User: How does an antibody grip a surface where charged and polar side chains sit among hydrophobic ones, spread over strands, loops and helix? The target is a polyketide cyclase from Deinococcus.

Target sequence: MWTYEHQAITTATPDALYRLWTNVTTWPEWNTDLQRADLRGAFTTGSHIDMLSAQGTLTLRLTDVQEHHAFTDEVELDGLHVRTTHRLDALPDGRTRITYRMEITGEHADTRGAEIGPAITGDFPDTVAALIRHAER

Starting Fv: VH: QITLKESGPTLVKPTQTLTLTCTFSGFSLSTKKSNVSWIRQPPGKALEWLASISLIIEKQYNPSLKSRLTVTKDTSKNQVVLTMTNMDPVDTATYYCARMVNGVFDYWGQGTLVTVSS VL: DIQMTQSPSSLSTSVGDRVTITCRASQDIGFGVAWYQQKPGKAPKLLIYDTSKLQSGVASRFSGSGSGTDFTFTISSLQPEDVATYFCQQVWTNDSTFGQGTKLEIK

Model: It has to cover nonpolar surface while giving buried polar groups partners to replace the water they lose. Every structure and binding effect discussed here is computed, not measured. H: and L: mark the binder's heavy and light chains, target residues have no prefix, and numbering is sequential along each chain. Each variant is built on and compared with the incumbent, the best design so far.

User: Is the predicted effect of H:G103->L on affinity positive, negative, or null?

Model: Positive. In CDR-H3, glycine hardly reaches L52 on a target strand, whereas leucine packs against it, and that hydrophobic contact probably helps. Elsewhere, H:V101 settles against A54, while L:W92 leaves the target's D38 and D50. This variant becomes the incumbent.

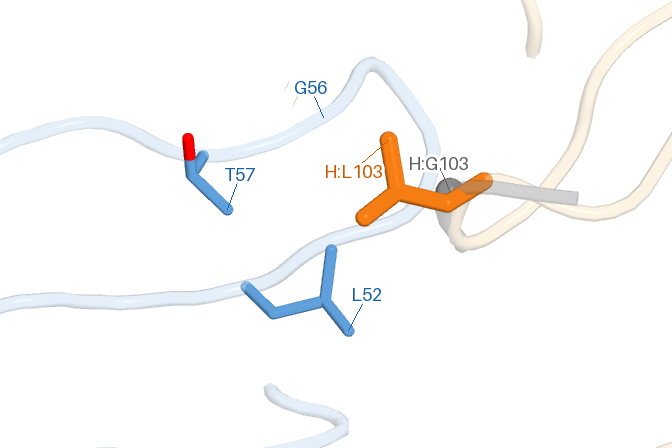
H:G103->L, with the old side chain gray, the new one orange, and target residues L52, G56 and T57 blue. Throughout, dashed lines are the polar contacts of just the one model drawn; only those that persist from model to model count as bonds in the text.

User: Does H:I56->N/L:N94->L improve affinity?

Model: No, predicted affinity drops sharply. In the incumbent, H:I56 of CDR-H2 rests against Q55 and I120, and L:N94 of CDR-L3 hydrogen-bonds to T57. The variant has no reliable pose, so its contacts are unknown. Either swap could be a chemical mismatch, and the pair cannot apportion blame.

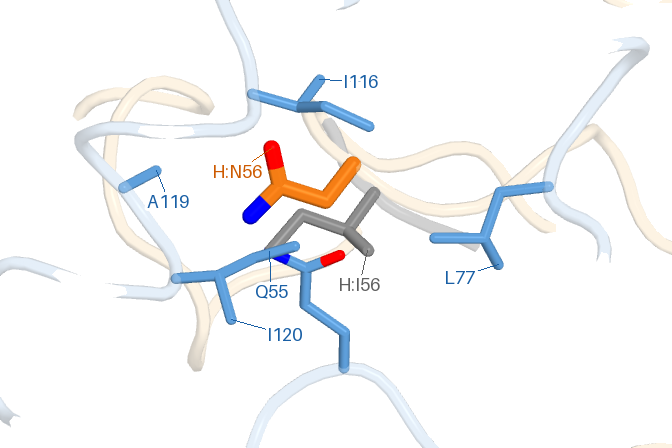
H:I56->N, overlaid on the incumbent's pose, near Q55, I116, A119 and I120.

User: Does H:I57->V/H:L103->S bind less well than the incumbent?

Model: Yes, it is predicted to bind far less well. Valine in CDR-H2 still meets Q55 and L58 but loses G56 and a backbone hydrogen bond to Q55. Serine only grazes L52, where leucine packs. Losing that hydrophobic cover is a plausible cause, though neither swap is isolated.

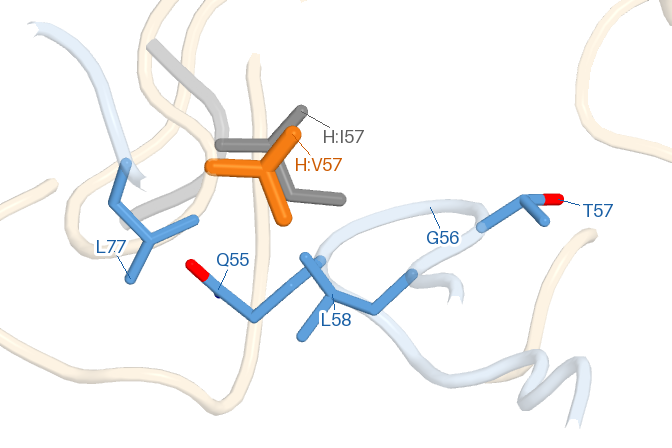
H:I57->V beside Q55, G56 and L58.

User: Compared with the incumbent, does H:I57->L have improved binding?

Model: No, modelled binding is on a par. Like isoleucine, leucine lies against Q55, G56 and L58 and makes the backbone hydrogen bond to Q55. The different branching seems unimportant here, and the incumbent stays.

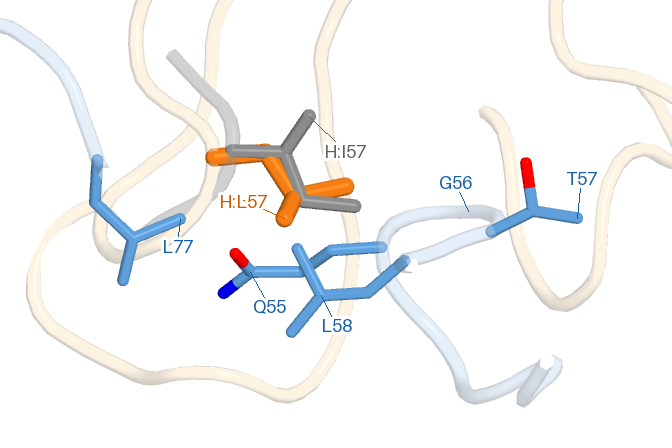
H:I57->L beside Q55, G56 and L58.

User: H:K32->F/H:N102->D: keep or toss, binding-wise?

Model: Toss; predicted binding worsens. H:K32 in CDR-H1 forms salt bridges with D33 and D123 and a hydrogen bond to the A119 backbone. Phenylalanine trades these for packing on D33 and S53 through Q55. Aspartate at H:102 retains the hydrogen bonds with A54 but loses contact with Q35. Removing a positive charge and adding a negative one near target acids probably hurts, although the two shares are unknown.

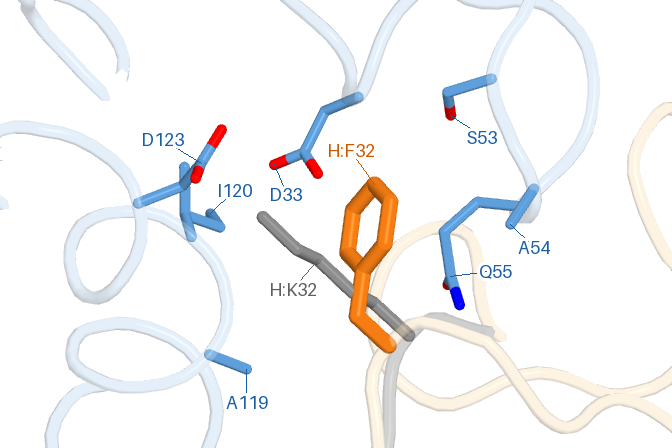
H:K32->F among D33, Q55, A119 and D123.

User: Is the effect of H:N102->Y on affinity positive, negative, or null?

Model: Positive, by prediction. Both residues touch Q35 and pair their backbone with that of A54. Tyrosine also spreads over S53 and A54, and hydrogen-bonds to the backbone of D33 in place of asparagine's second bond to A54. The broader coverage likely explains the gain, and H:Y102 joins H:L103 in the incumbent.

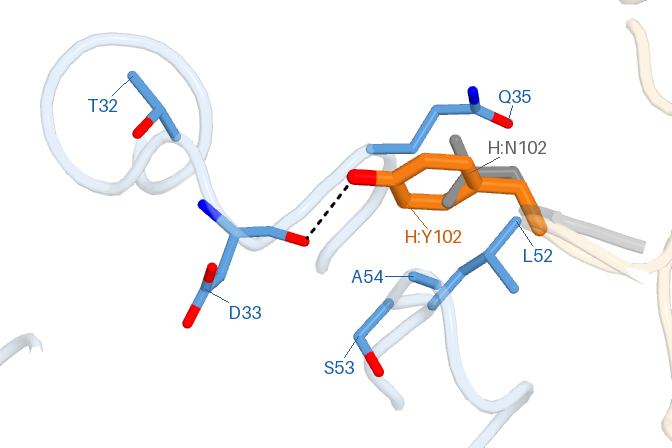
H:N102->Y with D33, Q35, S53 and A54.

User: Does H:I56->S improve this binder's affinity?

Model: No, computed affinity falls steeply. Isoleucine packs against Q55 and the helix residue I120, with a backbone hydrogen bond to R112. Serine adds a hydrogen bond to Q55 but gives up those contacts, and neighbouring H:L55 loses R112, E115 and I116 while gaining A119. A small polar group apparently cannot replace hydrophobic bulk against this helix.

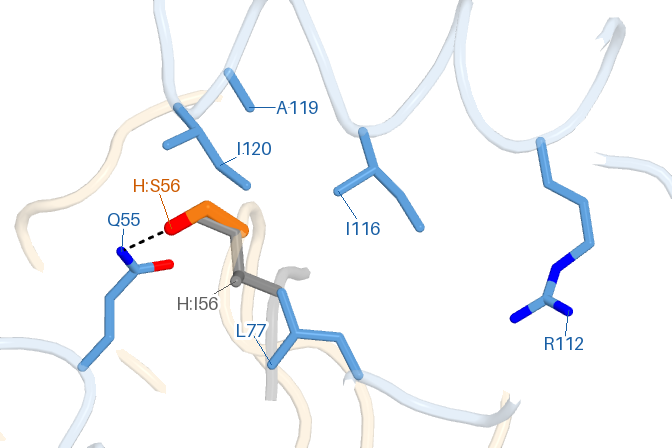
H:I56->S near Q55, R112, I116 and I120.

User: Does the H:Y102->T variant bind less well than the incumbent?

Model: Yes, it is expected to bind less well. Threonine preserves the Q35 contact and the backbone pairing with A54, but loses the packing across S53 and A54 and the hydrogen bond to D33. It seems too short to span this patch, so tyrosine stays.

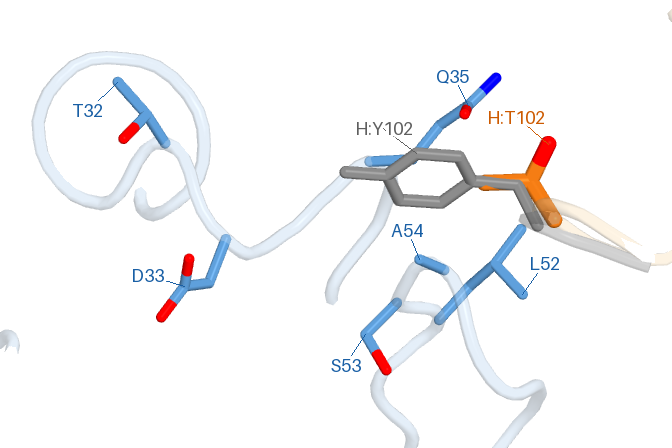
H:Y102->T with D33, Q35, S53 and A54.

User: Against the incumbent, is binding improved in H:N35->A/L:W92->Q?

Model: Yes, predicted binding improves. H:N35 in CDR-H1 touches Q55 and hydrogen-bonds to its backbone, whereas alanine makes no lasting target contact. In CDR-L3, tryptophan's contacts with R36 give way to a backbone hydrogen bond from glutamine to T57.

Meanwhile H:K32 gains a hydrogen bond to the I120 backbone, H:M100 meets Q55, and H:Y102 reaches L34. The smaller residues may let the loops settle better, but neither swap can be credited alone. Both are carried forward.

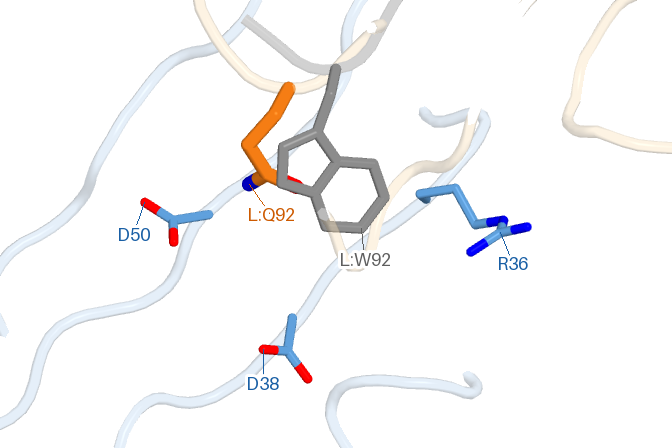
L:W92->Q with the target's R36, D38 and D50.

User: H:Y102->F: keep or toss, binding-wise?

Model: Either, since predicted binding is essentially unaffected. Phenylalanine lacks the hydroxyl that bonds to the D33 backbone, yet covers the same L34, Q35, L52, S53 and A54. This suggests that the ring does most of the work. The incumbent retains tyrosine.

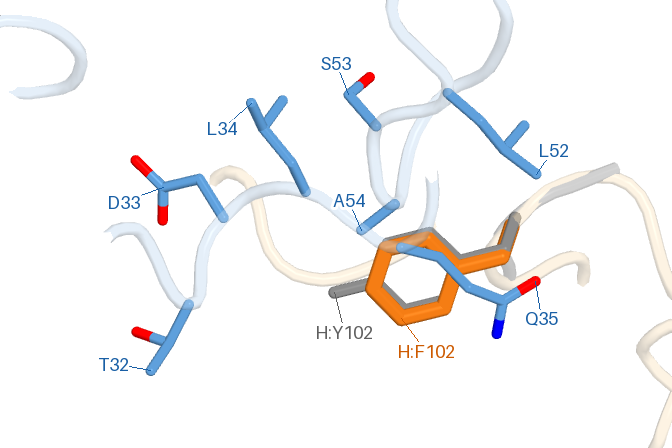
H:Y102->F with D33, L34, Q35 and L52 through A54.

User: Is the effect of H:Y102->K/H:L103->T positive, negative, or null?

Model: Strongly negative for predicted affinity. Lysine still touches Q35 and L52 but loses the ring's packing on L34, S53 and A54, along with the D33 bond. Threonine holds G56 and lets go of L52. Together they probably strip too much nonpolar surface from CDR-H3.

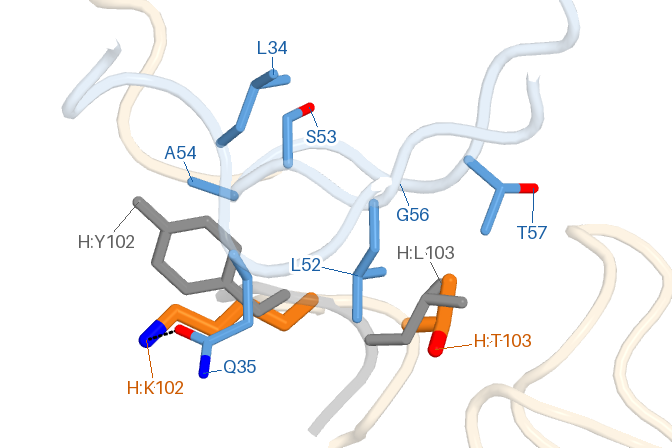
H:Y102->K/H:L103->T with L34, Q35, L52, A54 and G56.

User: Does H:I57->F improve affinity for the target?

Model: No, modelled affinity is steady. The ring keeps Q55, G56 and L58 and adds T57, while the backbone hydrogen bond to Q55 disappears. There seems to be room for a larger hydrophobe but no net reward, so isoleucine remains.

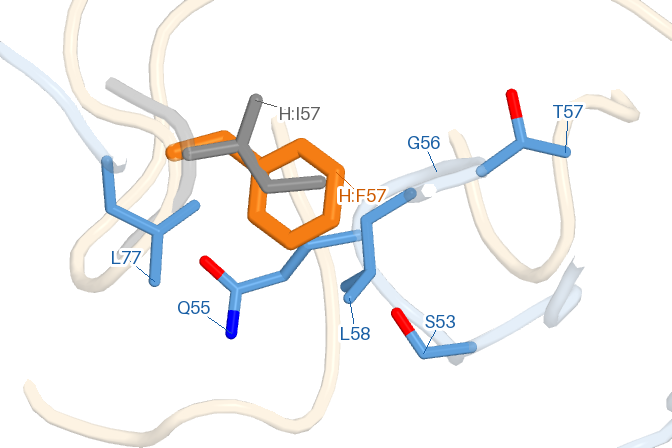
H:I57->F beside Q55, G56, T57 and L58.

User: Does H:K33->L bind less well than the incumbent?

Model: No, it is predicted to bind about as well. Lysine and leucine alike only brush A54, so this CDR-H1 side chain probably contributes little. The incumbent is unchanged.

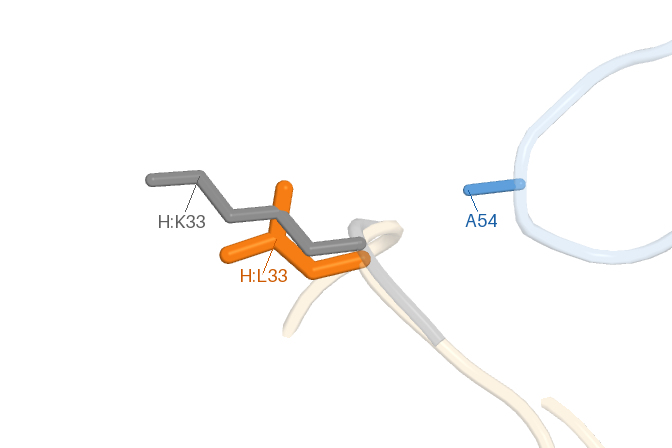
H:K33->L near A54.

User: Compared with the incumbent, does L:N94->I show improved binding?

Model: No, computed binding declines. Asparagine lies against T57 and hydrogen-bonds to its backbone. Isoleucine's side chain cannot make that bond and scarcely meets T57, and H:I57 and H:M100 also lose contacts with Q55. An exposed backbone group likely prefers a polar partner, so asparagine stays.

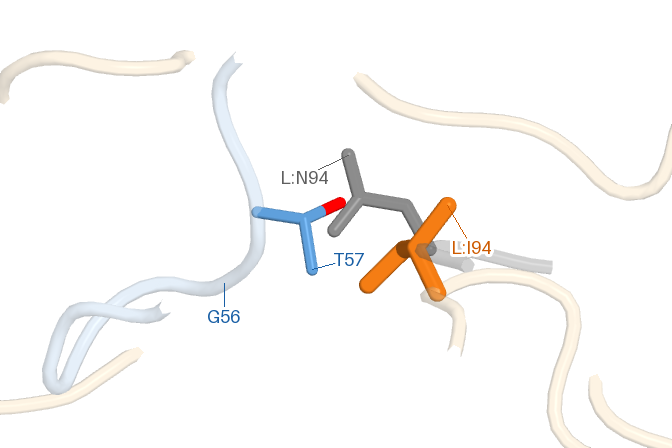
L:N94->I beside G56 and T57.

User: H:S54->G/H:Y102->F: keep or toss?

Model: Either; expected binding is about the same. Glycine in CDR-H2 gives up serine's hydrogen bond and packing with Q55, while phenylalanine again keeps the ring contacts without the D33 bond. Q55 gains backbone hydrogen bonds from H:T31 and H:S34 as it loses one from H:K32, which may compensate. Neither swap is adopted.

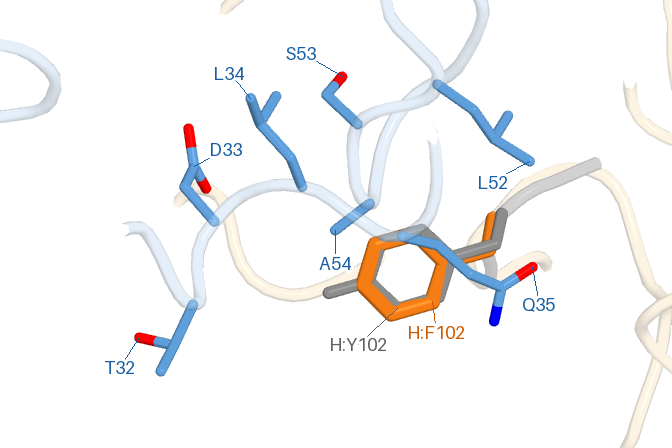
H:Y102->F near D33, L34, Q35 and L52 through A54.

User: Which design ranks highest overall?

Model: The one carrying H:N35->A/H:N102->Y/H:G103->L/L:W92->Q. It is predicted to bind far better than the start, with a confidently modelled interface.

Its sequences: VH: QITLKESGPTLVKPTQTLTLTCTFSGFSLSTKKSAVSWIRQPPGKALEWLASISLIIEKQYNPSLKSRLTVTKDTSKNQVVLTMTNMDPVDTATYYCARMVYLVFDYWGQGTLVTVSS VL: DIQMTQSPSSLSTSVGDRVTITCRASQDIGFGVAWYQQKPGKAPKLLIYDTSKLQSGVASRFSGSGSGTDFTFTISSLQPEDVATYFCQQVQTNDSTFGQGTKLEIK

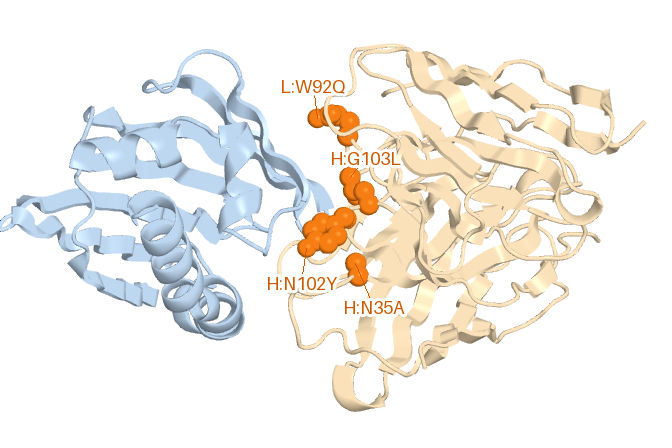
The whole final complex, with the target pale blue, the binder pale orange, and side chains that differ from the start as orange spheres.

User: What does this target want from a binder?

Model: The predictions favor hydrophobic packing around the target's L52 to L58 stretch, with Q55 held by hydrogen bonds from CDR-H1 and CDR-H2. That means an aromatic ring at H:102, leucine at H:103 against L52, and isoleucine at H:56 against the helix bearing I116 and I120. H:57 accepts isoleucine, leucine or phenylalanine, and H:33 takes lysine or leucine.

Among polar contacts, they favor asparagine at L:94 for the T57 backbone and probably lysine at H:32 between D33 and D123, though that lysine is only changed alongside another swap. H:A35 and L:Q92 are favored as a pair. L:F31 also covers the target's strands, and L:D50 and H:E58 form salt bridges with R36 and R112 respectively, but no variant tests these.

The predictions argue against small polar residues at H:56 and H:102, glycine at H:103, and a hydrophobe at L:94. On the weaker evidence of paired swaps, they also disfavor serine or threonine at H:103 and a charge at H:102.